A loop cysteine, sitting right beside another cysteine in the chain, is the most distinctive residue of this site on ArsD, the arsenical resistance operon trans-acting repressor from the PVC group of bacteria. The site spans both loops and helices, and the binder is a 63-residue minibinder with two helices.

Target sequence: MSNVQIYDRAMCCSTGVCGPQIDPVLPRFAADLDWLKAQGHSVQRFNLAQDAAEFAKHDRVKKLLADEGIECLPLVIVDDNVVSRNEYPSRENLALWTGTSLKPKASLPTAGLPTADTGGCCGGSSGCC

Starting binder: SIMVLRIMIRVLRMHRRMLRRMLRDGIRSGALSRREIRMVIRFIRIIERQIRILERMLAEAMQ

Here is the predicted structure of the unmutated complex.
Amino acid sequence: MSNVQIYDRAMCCSTGVCGPQIDPVLPRFAADLDWLKAQGHSVQRFNLAQDAAEFAKHDRVKKLLADEGIECLPLVIVDDNVVSRNEYPSRENLALWTGTSLKPKASLPTAGLPTADTGGCCGGSSGCC
Amino acid sequence: SIMVLRIMIRVLRMHRRMLRRMLRDGIRSGALSRREIRMVIRFIRIIERQIRILERMLAEAMQ
Repeated sequence: MSNVQIYDRAMCCSTGVCGPQIDPVLPRFAADLDWLKAQGHSVQRFNLAQDAAEFAKHDRVKKLLADEGIECLPLVIVDDNVVSRNEYPSRENLALWTGTSLKPKASLPTAGLPTADTGGCCGGSSGCC
Repeated sequence: SIMVLRIMIRVLRMHRRMLRRMLRDGIRSGALSRREIRMVIRFIRIIERQIRILERMLAEAMQ
């Protein structure tokens, strides 16, 4: 079990379904966070429009905001380690950072790999930077 | 820090301004339903509360 904290950009709601335009990455990320909760992890989501005090009181978040400005959001923090900045990471990366097993991708599960914690960081996400 | 609080307040004020514009334009054009109008108004109120909290923290930090 890991403690996962997300410091999101200013938005109306956590799923991104707030207005006439919907960024599809936001519902996907919300579903990924629900998946992490289902795996037994503690997940807290804060967004700047609703939870500004949480941003102002977290030492690591304050430092990143001071150093990089608002462009560092969203931040993903796993067990006090900042693992992602300025992007909504893939479920595969979230699983890697929390030590969580993914369901096998299509076709061929990897047999004989008792520890898969050294896999590629950017696999699975479409259009990565 | 004072700089972080000022950055956050500025961003929230910009977001509030965009929501107010969206509300005004949506009412004028009829693009927003009554339910959507109430939702946007509620979000504006939430943002206003966050701005007040940050302004209080900024004032305390400047003491």

Every structure here is computed, and every binding outcome is inferred from those models rather than measured. Each round is compared with the reference, meaning the best design so far. The first reference is the starting binder, which cannot be placed reliably on the target.

Problem: What happens with L12R, which puts a charged arginine in place of a leucine in the binder's first helix?

Solution: The variant ranks worse, and the reference stands. Neither design settles into a trustworthy pose, so contacts cannot explain the difference.

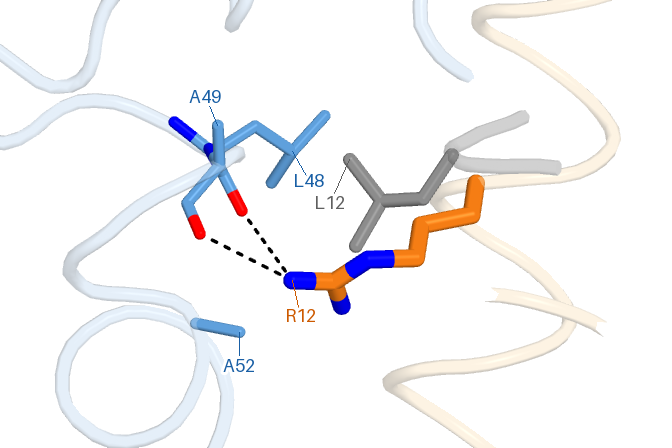
L12R near target Leu48, Ala49 and Ala52, with the old side chain in gray, the new one in orange and target residues in blue. Here and below, any dashes link polar atoms that lie close in one sampled model; the text counts only contacts that most of the models share.

Problem: How does V4I, a small enlargement near the start of the first helix, fare?

Solution: It is predicted to impair binding and is dropped. Isoleucine keeps valine's branched, nonpolar character and adds just a carbon, but with both placements uncertain, the cause stays open.

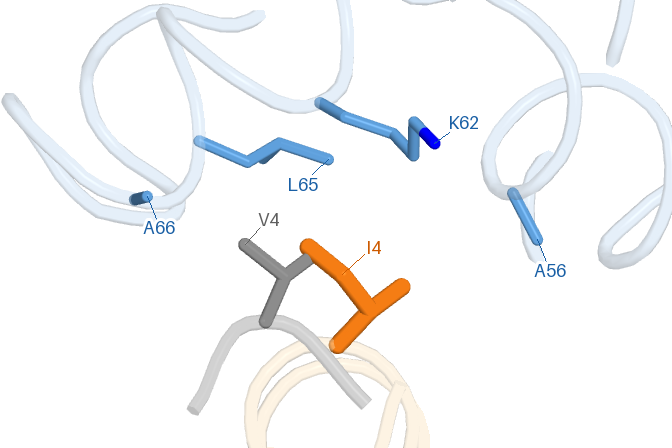
V4I beside target Ala56, Lys62, Leu65 and Ala66.

Problem: Farther along the first helix, what does M22R do?

Solution: M22R ranks better and becomes the reference. The design with Met22 had no dependable placement, whereas binder Arg22 now hydrogen-bonds to the backbone of target Val17. Loops often leave backbone carbonyls exposed, so a long hydrogen-bond donor may help locate this end of the helix.

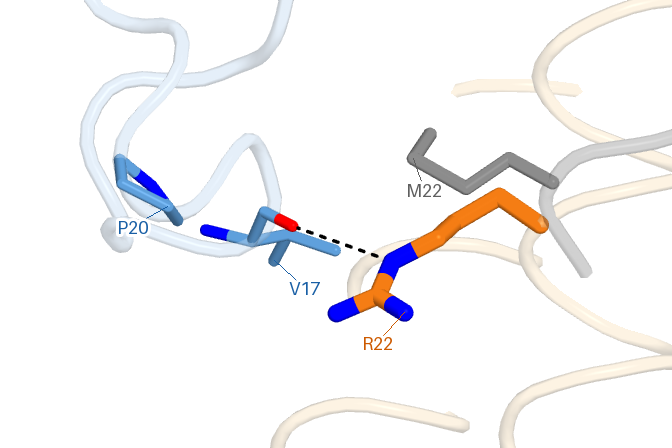
M22R with target Val17 and Pro20.

Problem: How does L5F/Q50H, which puts a ring on each helix, compare?

Solution: The pair ranks worse, and neither change is kept. In the reference, binder Leu5 only grazes target Ala56. Binder Gln50 rests against target Gln50 (the shared number is a coincidence) and Ala52, hydrogen-bonding to their backbones. The variant loses its reliable pose. Histidine may not reproduce glutamine's bonding geometry, but either change could be responsible.

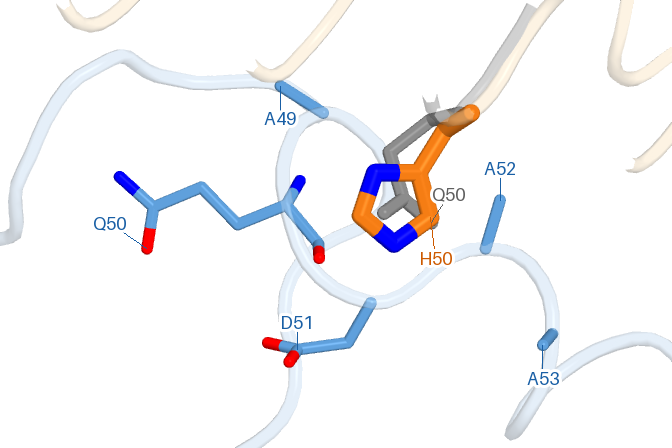
Binder Q50H facing the target stretch from Ala49 to Ala53.

Problem: What follows from F43S, which trades a large aromatic group on the second helix for a small hydroxyl?

Solution: The change is predicted to improve binding, and it joins M22R in the reference. Binder Phe43 lay against target Cys12 and Cys13, which Ser43 merely brushes. Elsewhere, binder Met3 gains contact with target Ala66, and binder Val11 with target Leu48. Removing bulk beside the cysteines plausibly lets the first helix settle closer.

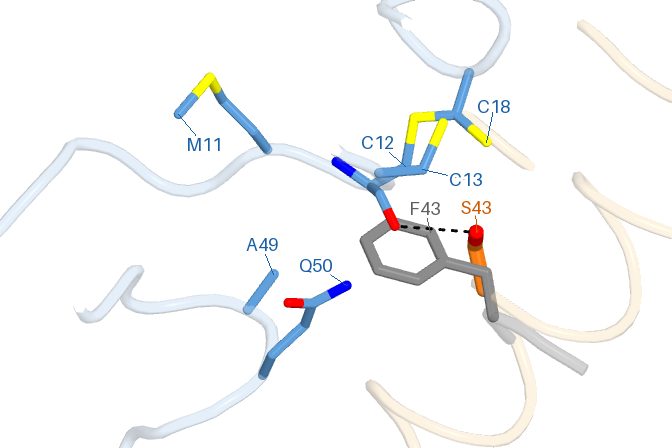
F43S among target Met11, Cys12, Cys13, Cys18, Ala49 and Gln50.

Problem: Where does H15F/Q50N rank, with a nonpolar ring on the first helix and a shorter amide on the second?

Solution: It ranks worse and is set aside. Binder His15 touched target Ala10, and Phe15 also reaches Met11, Cys12 and Ala49. Binder Asn50 keeps the hydrogen bond to the backbone of target Gln50 but loses that to Ala52, while binder Met3 leaves target Ala66. The extra packing may not repay these losses, though the round cannot separate the changes.

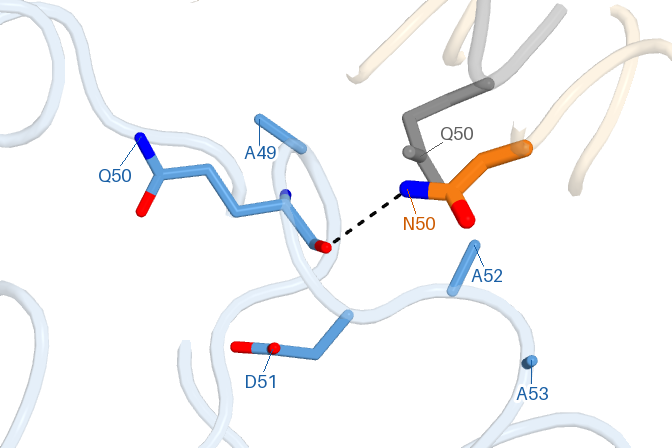
Binder Q50N alongside target Ala49, Gln50, Asp51, Ala52 and Ala53.

Problem: What is the effect of L12S, a small polar residue in the middle of the first helix?

Solution: The design ranks far worse, so leucine stays. Binder Leu12 nestles against target Leu48 and Ala49, and with serine the binder can no longer be placed with confidence. Since arginine also ranked worse here, the position probably needs a nonpolar side chain to cover this patch.

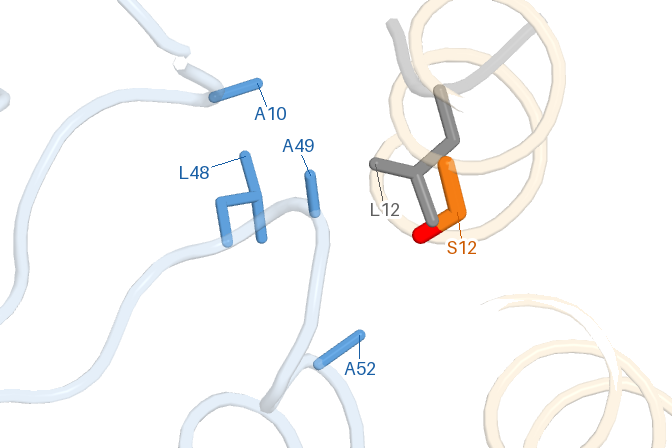
L12S near target Ala10, Leu48, Ala49 and Ala52.

Problem: How does the design respond to M18F, a rigid ring replacing a flexible chain on the first helix?

Solution: M18F is predicted to impair binding and is not retained. Binder Met18 leans on target Pro20, whereas Phe18 only skims target Cys12. Binder Val40 picks up target Val17, but binder Val11 loses target Leu48. Methionine may simply mold to this loop better than a ring can.

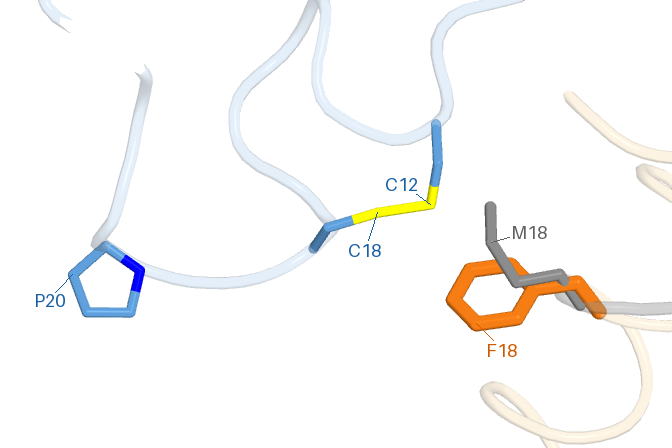
M18F with target Cys12, Cys18 and Pro20.

Problem: What comes of V11L/M57V, enlarging a side chain on the first helix and shortening one on the second?

Solution: This variant ranks far worse, leaving the reference in place. Binder Val11 contacted target Leu48 and Ile70, and binder Met57 contacted target Ala56, but no credible pose remains. Leucine might crowd a tight space, or valine might fall short of its partner. Neither idea is tested alone.

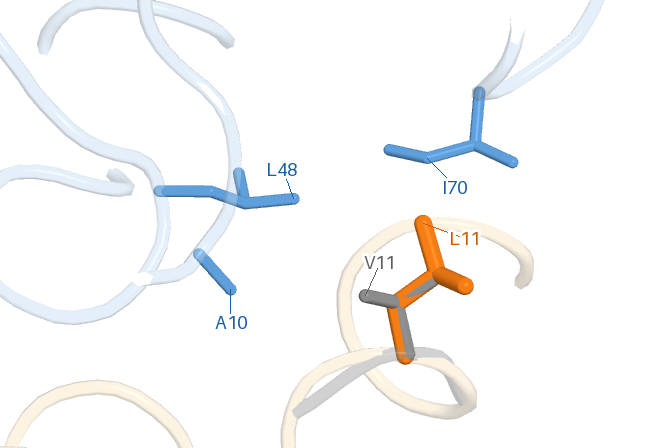
V11L laid onto the earlier design's pose, with target Ala10, Leu48 and Ile70.

Problem: How does V4W/R22L, which alters both ends of the first helix, turn out?

Solution: It is predicted to impair binding severely and is discarded. Binder Val4 fitted against target Lys62, Leu65 and Ala66, while Arg22 in this reference lay along target Cys18 and Gly19 and hydrogen-bonded to their backbones. The variant's placement is uncertain. Crowding by tryptophan would agree with the V4I result, but losing arginine's hold on the loop could also matter.

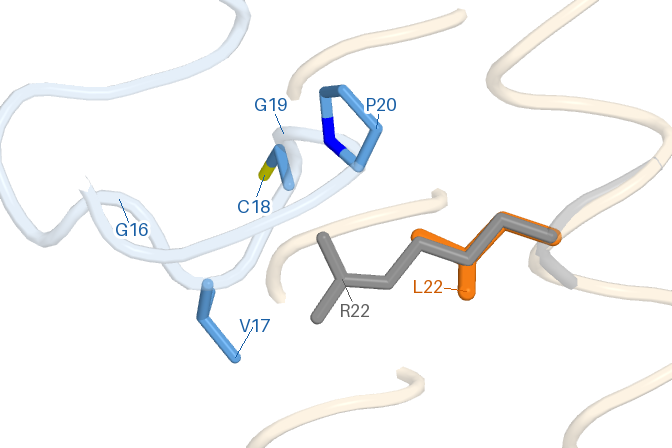
R22L overlaid on the earlier design's pose, beside the target segment from Gly16 to Pro20.

Problem: What does M8R do, exchanging one long side chain for another on the first helix?

Solution: It ranks far worse, and methionine is kept. Binder Met8 sat against target Leu48 and Ala56, and the arginine variant finds no convincing pose. A likely reason is the cost of stripping water from a charge among nonpolar neighbors. The same exchange ranked better at binder position 22, where loop backbone was within reach.

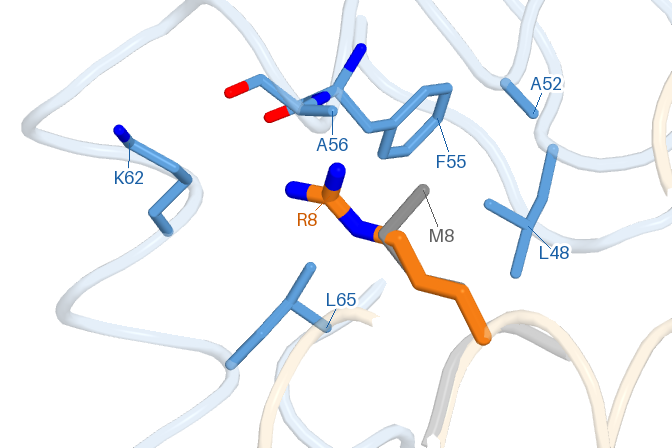
M8R superimposed on the earlier design's pose, amid target Leu48, Ala52, Phe55, Ala56, Lys62 and Leu65.

Problem: Where does V11A/R22Y land, with one side chain trimmed and another made aromatic?

Solution: It ranks far better and becomes the reference. Binder Ala11 keeps valine's contact with target Ile70 but gives up Leu48, and binder Ile7 now reaches Ile70 too. Binder Tyr22 lies against target Gly19 and Pro20, replacing arginine's packing and backbone hydrogen bonds at Cys18 and Gly19. Aromatic rings often sit well on glycine and proline, and alanine may let the helix approach more closely, but neither change can take the credit alone.

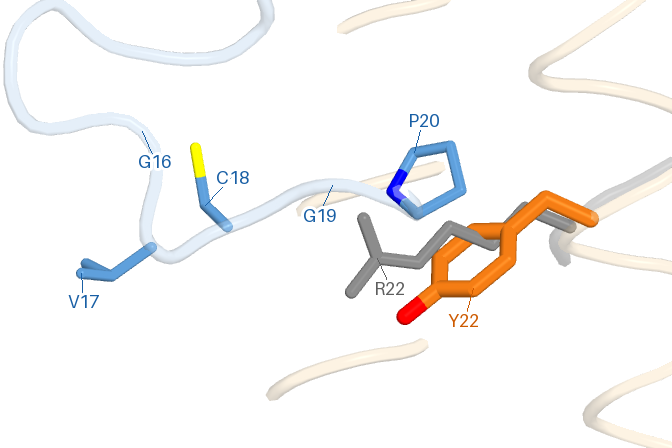
R22Y next to target Gly16, Val17, Cys18, Gly19 and Pro20.

Problem: What happens when Q50W puts an indole ring on the binder's second helix?

Solution: The change is predicted to impair binding greatly and is rejected. Binder Gln50 touched target Ala49, Gln50 and Ala52, hydrogen-bonding to the backbone at Gln50 and Ala52. Trp50 rests on target Ala52 and Ala53 and keeps only the bond to target Gln50. Binder Met8 also loses target Leu65, and binder Leu54 loses Ala52, suggesting that the ring props the surfaces apart.

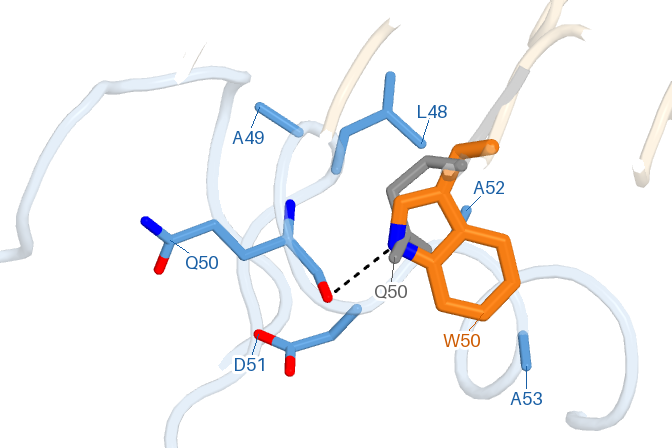
Binder Q50W against the target stretch from Leu48 to Ala53.

Problem: And how does Q50Y, a smaller ring bearing a hydroxyl, fare?

Solution: It too ranks far worse, so glutamine remains. Binder Tyr50 still touches target Gln50 and Ala52 but makes none of glutamine's hydrogen bonds. Binder Met8 and Leu54 lose the same contacts as with tryptophan, and binder Ile7 parts from target Ile70. This backbone appears to suit a slim amide better than a ring.

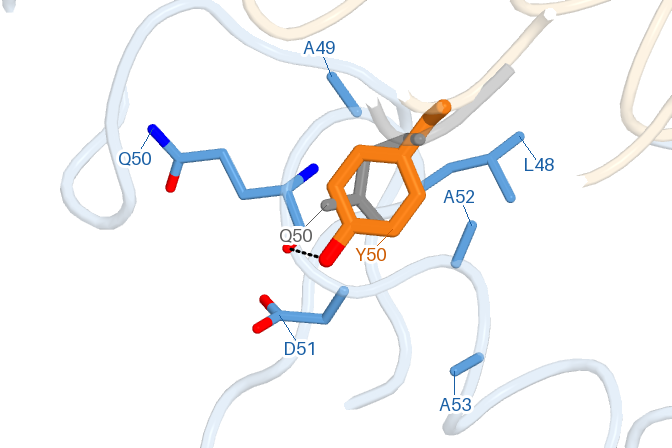
Binder Q50Y with target residues Leu48 through Ala53.

Problem: What results from L5Y/I46G, adding a ring to the first helix and removing a side chain from the second?

Solution: The ranking is about the same, and the reference is unchanged. Like Leu5, binder Tyr5 only grazes target Ala56, now along with Lys62. Binder Ile46 pressed on target Gln50, whereas Gly46 scarcely meets Ala49. Binder Met3 and Val4 lose target Ala66, and binder Met8 loses target Ala52. The contacts do not explain why these losses cost so little.

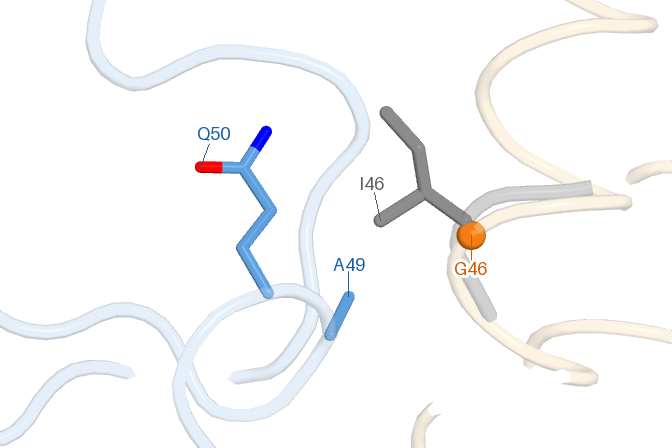
I46G beside target Ala49 and Gln50.

Problem: How does S43E/Q50N, an acid and a shorter amide on the second helix, compare?

Solution: Predicted binding is essentially level, and the pair is not adopted. Binder Glu43 keeps serine's contact with target Cys12 and adds a hydrogen bond to target Gln50. Binder Asn50 bonds to the backbone of target Gln50 and Ala52, as glutamine did, and also to that of Ala49. The Ala52 bond was missing in H15F/Q50N, so asparagine may serve when its surroundings preserve that bond, although Glu43 could be offsetting a cost.

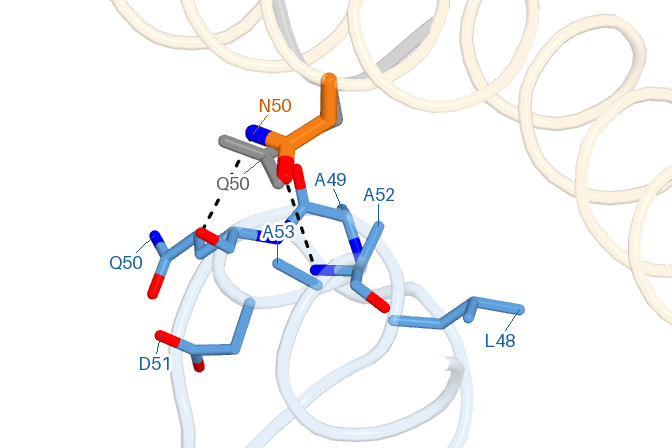
Binder Q50N near target Leu48, Ala49, Gln50, Asp51, Ala52 and Ala53.

The best design overall carries V11A/M22Y/F43S relative to the start. It ranks far better than the starting binder, and its interface is predicted with confidence.

Final binder: SIMVLRIMIRALRMHRRMLRRYLRDGIRSGALSRREIRMVIRSIRIIERQIRILERMLAEAMQ

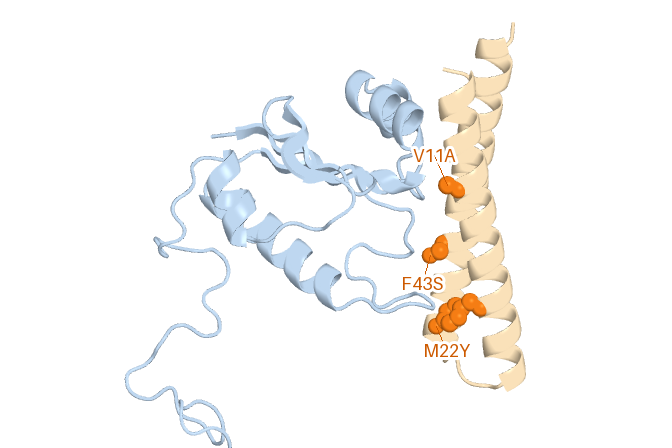
The whole final complex, with the target in pale blue, the binder in pale orange and the side chains that differ from the start as orange spheres.

For this target, the predictions favor a binder whose first helix offers a closely fitted nonpolar face. Binder Met8 covers target Leu48, Ala52, Phe55, Ala56 and Leu65, and binder Leu12 covers Leu48 and Ala49. Compact side chains seem to suit the positions nearby, with binder Val4 against target Lys62, Leu65 and Ala66, and binder Ala11 against target Ile70. At the target's Gly19 and Pro20, the favored design has a flexible Met18 and an aromatic Tyr22, though Tyr22 and Ala11 are supported only as a pair.

On the second helix, the models favor serine over phenylalanine at position 43, beside target Cys12, and an amide at position 50 that hydrogen-bonds to the backbone of target Gln50 and Ala52. They argue against arginine at binder position 8, polar or charged residues at 12, extra bulk at 4 and possibly 11, and large rings at 18, 43 and 50.